Reviewing a minibinder against a Calothrix helix-turn-helix domain protein

The target is a helix-turn-helix domain protein from Calothrix sp. PCC 6303, or possibly one domain of it: MHISYMKLGYNDCSPLGQFILKYLREEDLTLKDLATKSGLTRPGLRSMLEKRGSPTETSLIKLAKGMGVSPRLLLQLKHQNEIENPITPDAIDLFLKAVEELIKVFTEVTKNLPEGKRLDKDEILLLAVKSARLIDY

The starting design is an 84-residue minibinder with three helices: MNKKQLLRVAAALFHFLKELFKVVKKRGDKELQLEVLKMFNSVITKVEKEMLEQADDDDVDEVKEFFKFMKEEIKEIKEEVKEE

Here is the predicted structure of the unmutated complex.
Amino acid sequence: MHISYMKLGYNDCSPLGQFILKYLREEDLTLKDLATKSGLTRPGLRSMLEKRGSPTETSLIKLAKGMGVSPRLLLQLKHQNEIENPITPDAIDLFLKAVEELIKVFTEVTKNLPEGKRLDKDEILLLAVKSARLIDY
Amino acid sequence: MNKKQLLRVAAALFHFLKELFKVVKKRGDKELQLEVLKMFNSVITKVEKEMLEQADDDDVDEVKEFFKFMKEEIKEIKEEVKEE
Repeated sequence: MHISYMKLGYNDCSPLGQFILKYLREEDLTLKDLATKSGLTRPGLRSMLEKRGSPTETSLIKLAKGMGVSPRLLLQLKHQNEIENPITPDAIDLFLKAVEELIKVFTEVTKNLPEGKRLDKDEILLLAVKSARLIDY
Repeated sequence: MNKKQLLRVAAALFHFLKELFKVVKKRGDKELQLEVLKMFNSVITKVEKEMLEQADDDDVDEVKEFFKFMKEEIKEIKEEVKEE
């Protein structure tokens, strides 16, 4: 067992997480082994085990290939978890406070770089919006 | 805010930081990359403190464990940058 999921009890996992843990046990694989087989990062796969996880459809398709199962099954398990664990505005606000801090610091650190090498506020916000969609899913 | 909400925010933050670093790695030199990784740790520490203030006592260990994992990943990236 890889350390990343050993501290998470089975009943604390999402429906998708429970399915993944059963697969790992049956195939005698670590979480790292499955991440490698699926072309996923270990932290990305680890987050899928938890009720808080919100994997992208692309990530689920990759995982399904690595597991040899239907992507439709994994999407159904993800949808079930989202119904049981809706996100709140307070959670989004906490994420946005962190983004605001990063924007402030990045603006100061990069302001003297050539224009083509700067990461401006709009680019940072776009990345943040894309990442916040993972909270919602 | 409950444990499920806090950990979803933490996971989204980690994803955001990873995507942001891909851009920094593409555009910045080694010095900028290391400075950005220091900033990631600072922001992560501030967010962890705020989440722990909102977490129930029973959830504190799980929040701390996830942030420890994030910090360890950032440390590994930092060491790779220094060695290259």

The site centers on a hydrophobic face of one target helix, including Leu94, Phe95, Ala98, Leu102, Phe106 and Val109, and extends to nearby loops and a second target helix bearing Ile124 and Leu127. Binder helices 1 and 2 cover this surface, while helix 3 makes little contact. All structures and binding outcomes here come from computation, not experiment. Each mutant is made from the best design so far, the incumbent, and compared with it.

The first mutant is L6W+F40K. Binder Leu6 in helix 1 grazes target Leu94, and binder Phe40 in helix 2 rests against target Leu102 and Phe106. The mutant is predicted to bind far less readily, so the starting design stays. No reliable bound arrangement emerges. Burying a charged lysine against hydrophobic residues is a likely cause, though the tryptophan may contribute.

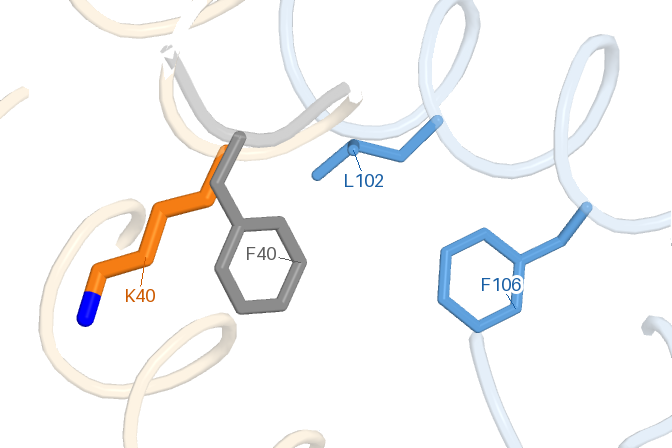
F40K is laid onto the earlier design's pose beside target Leu102 and Phe106, with the old side chain gray, the new one orange and target residues blue. Only one of the repeated predictions is pictured each time, with dashes for its possible hydrogen bonds; some don't hold up in repeat predictions, and the text doesn't count them.

Next comes V43F+F69Y. Binder Val43 in helix 2 touches target Leu102, and binder Phe69 in helix 3 touches target Pro43. Per the model, the pair probably boosts affinity, and it becomes the incumbent. The new Phe43 reaches target Ala98 as well as Leu102, and Tyr69 keeps its predecessor's contact. Helix 1 gains packing, although binder Glu50 loses its salt bridge to target Lys97. Fuller packing at position 43 may explain the gain, but neither mutation is tested alone.

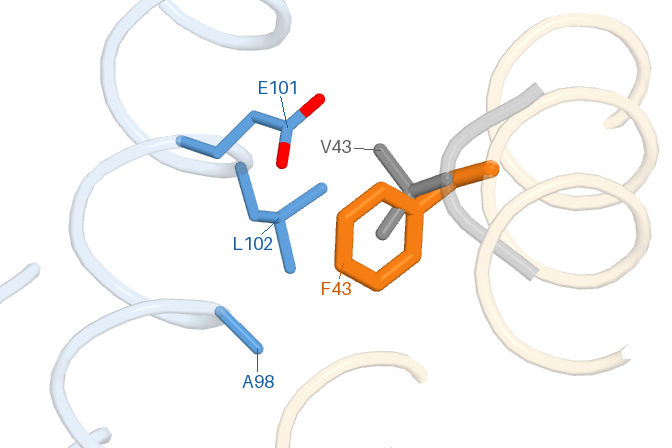
V43F is shown with target Ala98, Glu101 and Leu102.

L20H+L32I changes two binder leucines: Leu20 in helix 1, against target Leu102 and Phe106, and Leu32 in helix 2, against target Val109 and Leu113. With the incumbent as the baseline, predicted affinity falls sharply, and the pair is dropped. The model cannot place this binder with confidence. Polar histidine may suit the oily patch poorly, and beta-branched isoleucine may also disturb the fit.

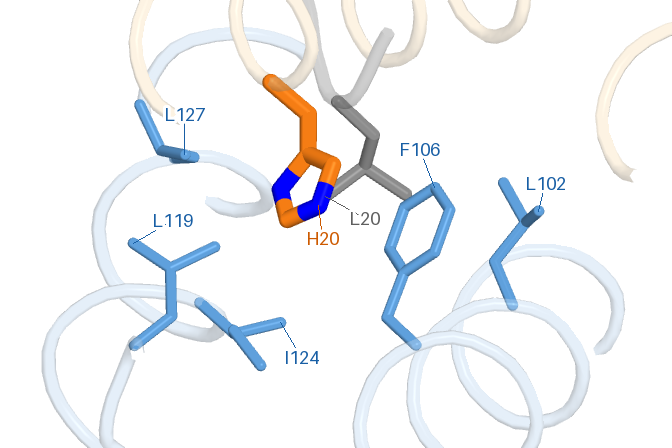
L20H is shown with target Leu102, Phe106, Leu119, Ile124 and Leu127.

L13F+F43Y enlarges binder Leu13 in helix 1, which contacts target Phe95 and Ala98, and binder Phe43, which contacts target Ala98 and Leu102. This variant is expected to bind far less tightly and is set aside. Both new rings meet target Ala98 and Leu102, and the tyrosine also touches target Glu101 and hydrogen bonds to the Ala98 backbone. Contacts are lost elsewhere on both binder helices, suggesting that the two rings crowd one spot.

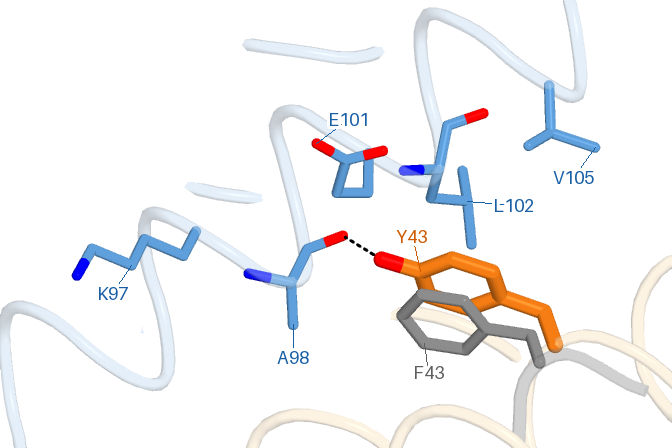
F43Y is shown with target Lys97, Ala98, Glu101, Leu102 and Val105.

H15F+L20W alters helix 1, where binder His15 meets target Ser131 and Leu134, and binder Leu20 meets target Leu102 and Phe106. The binder is now predicted to engage far less readily, and the incumbent stands. There is no dependable complex to inspect. Tryptophan may be too bulky for position 20, but its effect cannot be separated from that of H15F.

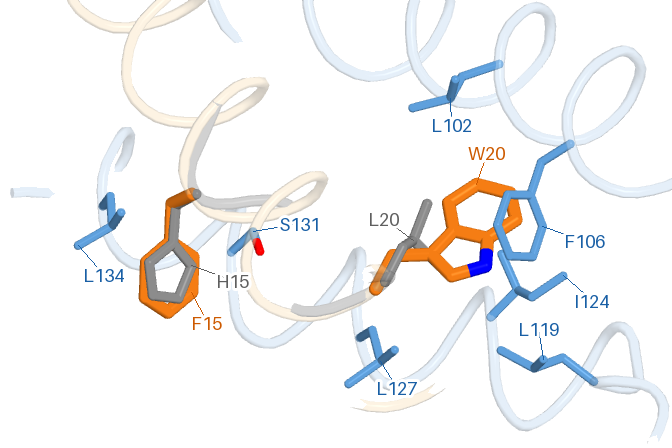
H15F+L20W is laid onto the earlier design's pose beside target Leu102, Phe106, Leu119, Ile124, Leu127, Ser131 and Leu134.

In Q5E+E65A, the original Gln5 of helix 1 hydrogen bonds to the target backbone at Pro86 and Thr88, while binder Glu65 in helix 3 has no lasting target contact. Per the model, affinity is probably about unchanged, and the pair is not kept. The new Glu5 bonds to target Thr88 through both backbone and side chain but lets go of Pro86, and the alanine stays out of contact. This looks like an even trade of polar contacts.

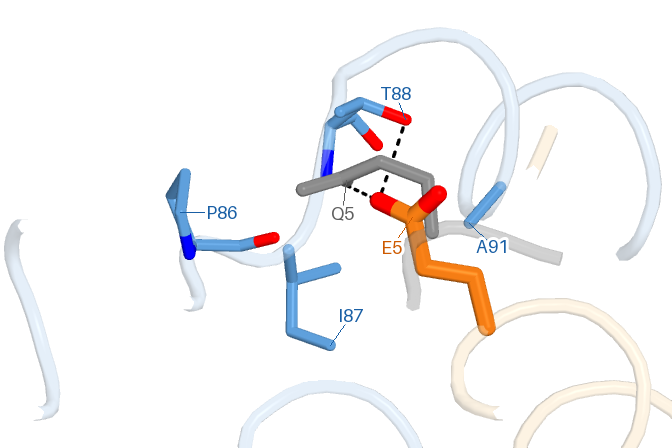
Q5E is shown with target Pro86, Ile87, Thr88 and Ala91.

F43H replaces the binder ring lying on target Ala98 and Leu102. Computed affinity stays near baseline, so phenylalanine remains. Histidine retains both contacts, touches target Glu101 and hydrogen bonds to the target backbone at Ala98. A more polar ring seems acceptable here, though its extra bond brings no evident benefit.

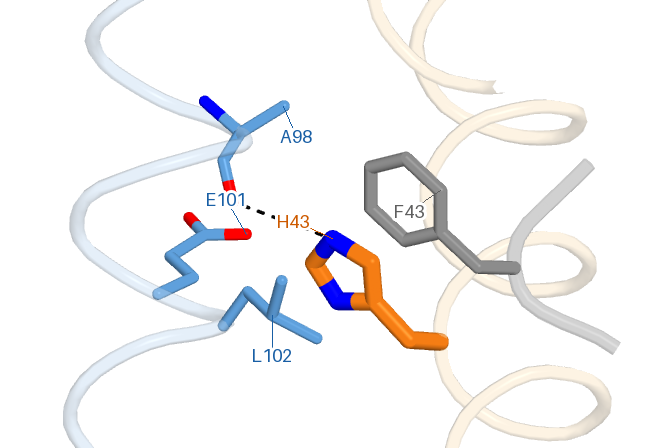
F43H is shown with target Ala98, Glu101 and Leu102.

A11I changes a helix 1 alanine that has no consistent target contact. The variant is predicted to bind more tightly and becomes the incumbent. The isoleucine has no consistent contact either. Elsewhere, binder Val36 gains target Phe106, while binder Gln5 and Leu20 lose some packing. These contacts do not explain the improvement.

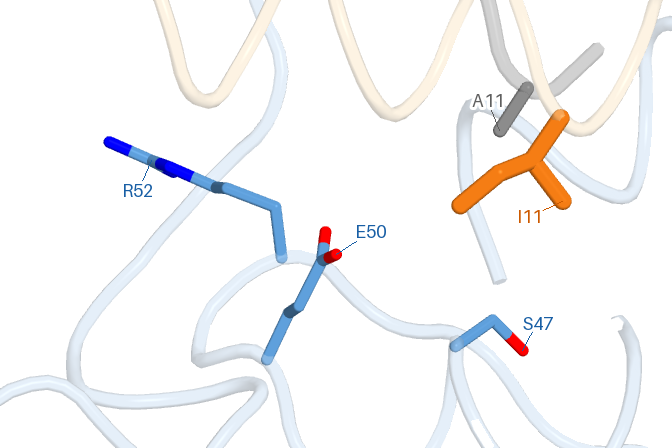
A11I is shown with target Ser47, Glu50 and Arg52.

L20F+E62L replaces binder Leu20, now resting on target Phe106, and binder Glu62 in helix 3, which touches target Met6. The modelled mutant binds less readily and is discarded. The new Phe20 reaches target Leu102, Phe106, Leu119 and Ile124, but binder Leu17, Val24 and Arg27 lose contacts, as does position 62. The larger ring may wedge its neighbors away, though E62L could share the blame.

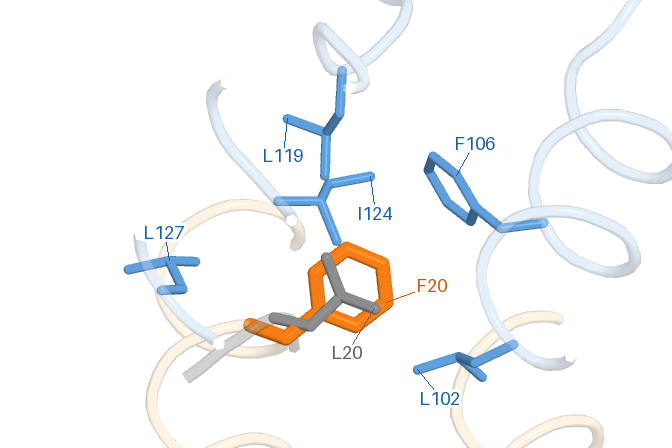
L20F is shown with target Leu102, Phe106, Leu119, Ile124 and Leu127.

F40V shortens binder Phe40, which now sits against target Leu102. Per the model, it probably lowers affinity greatly, and it is rejected. Valine touches target Phe106 instead, binder Met39 also loses target Leu102, and binder Glu50 approaches the like charge of target Glu101. Together with the lysine mutant, this suggests that position 40 needs bulk as well as hydrophobicity.

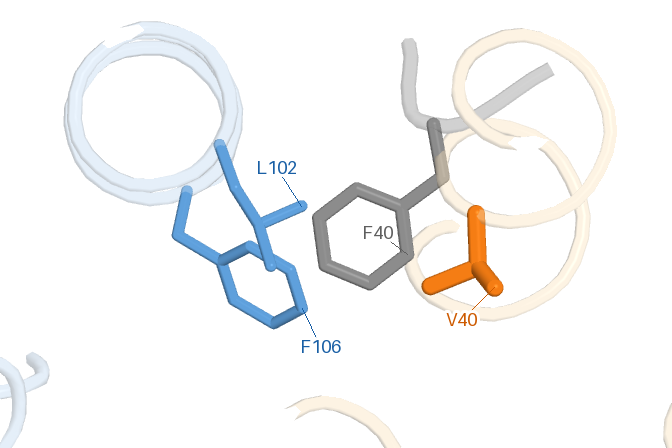
F40V is shown with target Leu102 and Phe106.

F43N replaces a binder ring that now spans target Ala98, Glu101 and Leu102. Against the incumbent, computed affinity falls, so the ring stays. Asparagine reaches only target Leu102. Both small and polar, it probably offers neither the broad face of a ring nor a hydrophobic substitute.

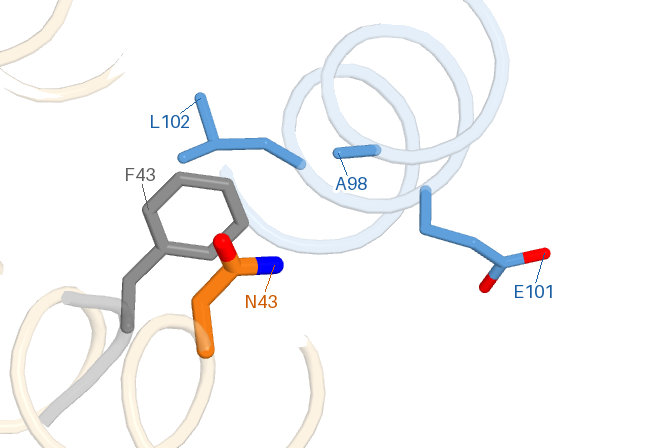
F43N is shown with target Ala98, Glu101 and Leu102.

R27H+F43I changes that same ring along with binder Arg27, which lies late in helix 1, touches target Lys117 and forms a salt bridge with target Glu123. The variant is expected to bind about as tightly as the incumbent and is not adopted. Histidine keeps target Lys117 without the bridge, and isoleucine touches only target Leu102. Unless the two effects cancel, the bridge seems dispensable, and a nonpolar side chain serves better than asparagine over the same footprint.

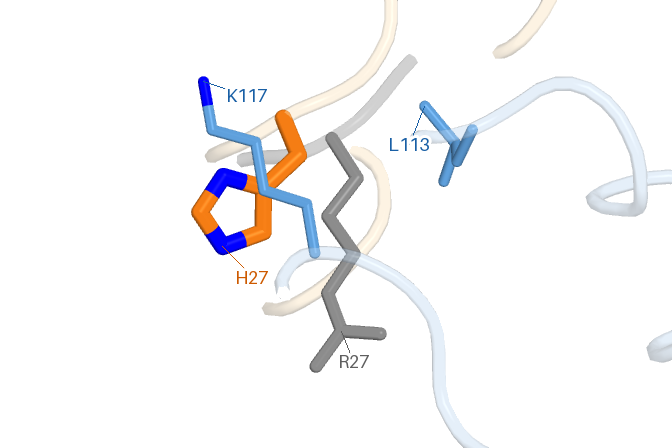
R27H is shown with target Leu113 and Lys117, with the old binder laid onto the new pose.

V9T+F14W falls in helix 1, where binder Val9 nestles among target Ala91, Leu94 and Phe95, and binder Phe14 has no persistent partner. The mutant is predicted to bind much as before, and the incumbent stays. Threonine keeps target Leu94 and Phe95, while tryptophan finds no steady contact. Threonine's valine-like shape probably explains the tolerance.

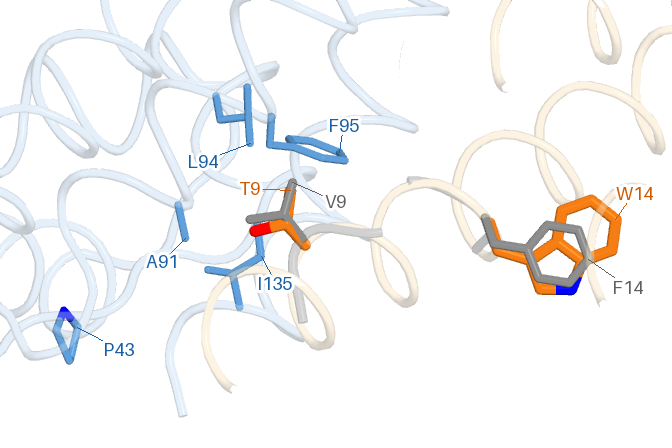
V9T+F14W is shown with target Pro43, Ala91, Leu94, Phe95 and Ile135.

R27I changes only binder Arg27, the partner of target Lys117 and Glu123. Per the model, it probably raises affinity, and it is carried forward. Isoleucine gives up the salt bridge and packs against target Leu113 as well as Lys117. The leucine and the lysine's hydrocarbon stem plausibly reward nonpolar contact more than the ion pair contributed.

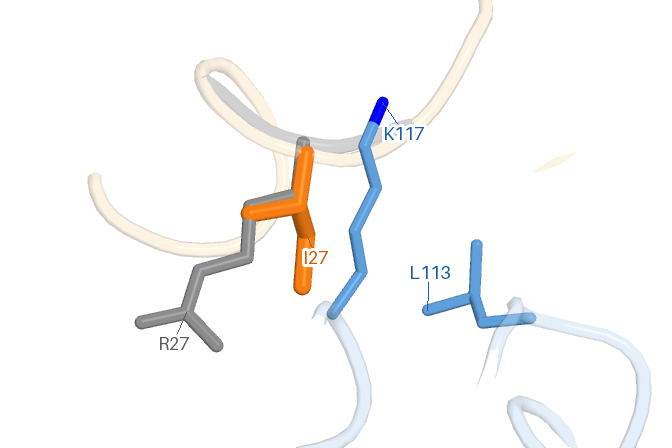
R27I is shown with target Leu113 and Lys117, with the old binder laid onto the new pose.

E19W+F43R replaces binder Glu19 in helix 1, against target Leu127, and binder Phe43, against target Ala98, Glu101 and Leu102. Predicted affinity drops far below baseline, and neither mutation is kept. The binder shifts on the target, with tryptophan meeting target Ile124 and Leu127, and arginine meeting target Leu102 and Val105 without a salt bridge to Glu101. An unpaired charge on this hydrophobic face, the tryptophan's bulk, or both could be responsible.

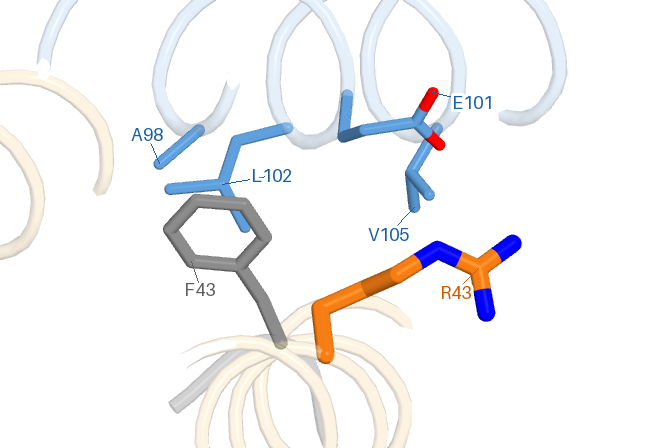
F43R is shown with target Ala98, Glu101, Leu102 and Val105.

A12G+Q54N trims binder Ala12 in helix 1, which contacts target Phe95 and Ala132, and binder Gln54 in helix 2, which brushes target Leu94. This variant is predicted to bind more tightly and becomes the incumbent. Glycine only skims the alanine's partners, and asparagine has no stable contact. Removing a methyl group might ease a tight fit, but the contacts do not account for the gain or assign it to either mutation.

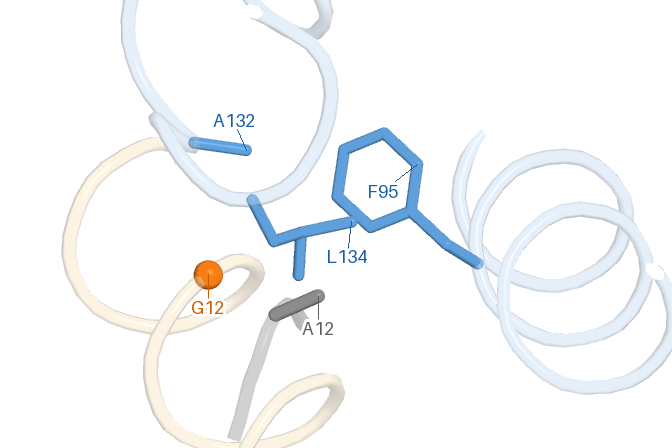
A12G is shown with target Phe95, Ala132 and Leu134.

V36R replaces a helix 2 valine that leans on target Phe106. The binder is now expected to bind far less readily, so valine stays. The model finds no convincing placement, probably because a long, charged side chain fits poorly into this hydrophobic part of the interface.

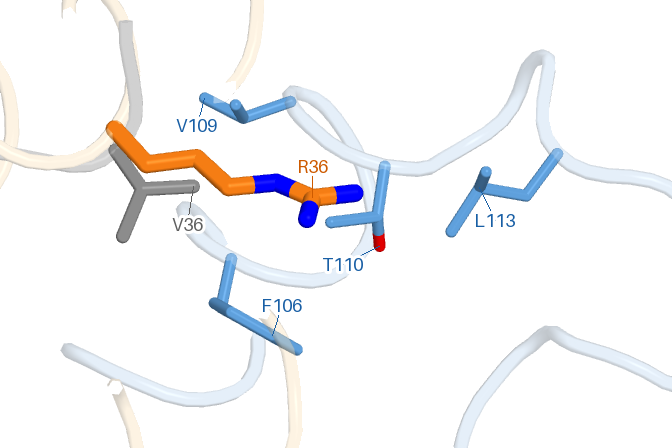
V36R is laid onto the earlier design's pose beside target Phe106, Val109, Thr110 and Leu113.

The best design carries A11I+A12G+R27I+V43F+Q54N+F69Y. Its interface is modelled with confidence, and it is predicted to bind far better than the starting design. Its sequence is: MNKKQLLRVAIGLFHFLKELFKVVKKIGDKELQLEVLKMFNSFITKVEKEMLENADDDDVDEVKEFFKYMKEEIKEIKEEVKEE

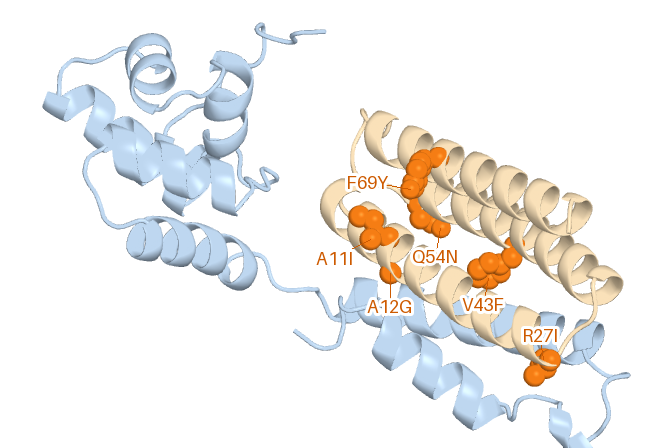
The final complex is shown with the target pale blue, the binder pale orange and the side chains that differ from the start as orange spheres.

The predictions favor a closely fitted hydrophobic surface over target Leu102 and Phe106. On the binder, that means bulky Phe40, compact nonpolar Val36 and probably Leu20, whose replacements all fare worse but always accompany a second mutation. Binder position 43 does well with phenylalanine, accepts histidine and apparently isoleucine, and suffers with asparagine. Binder Phe16 and Met39 also pack broadly across this core, though neither is tested.

Toward the edges, the model prefers isoleucine to a salt-bridging arginine at binder position 27. It accepts a hydrogen-bonding glutamine or glutamate at 5 and a small branched residue at 9. Binder Ile11 and the Gly12 and Asn54 pair are worth keeping, although their predicted benefit is unexplained. The predictions argue against positive charge at binder positions 36, 40 and 43, most directly at 36, and against shrinking 40 or adding bulk at 13 and 43 together. A side chain that gains contacts of its own can still leave the whole interface worse off.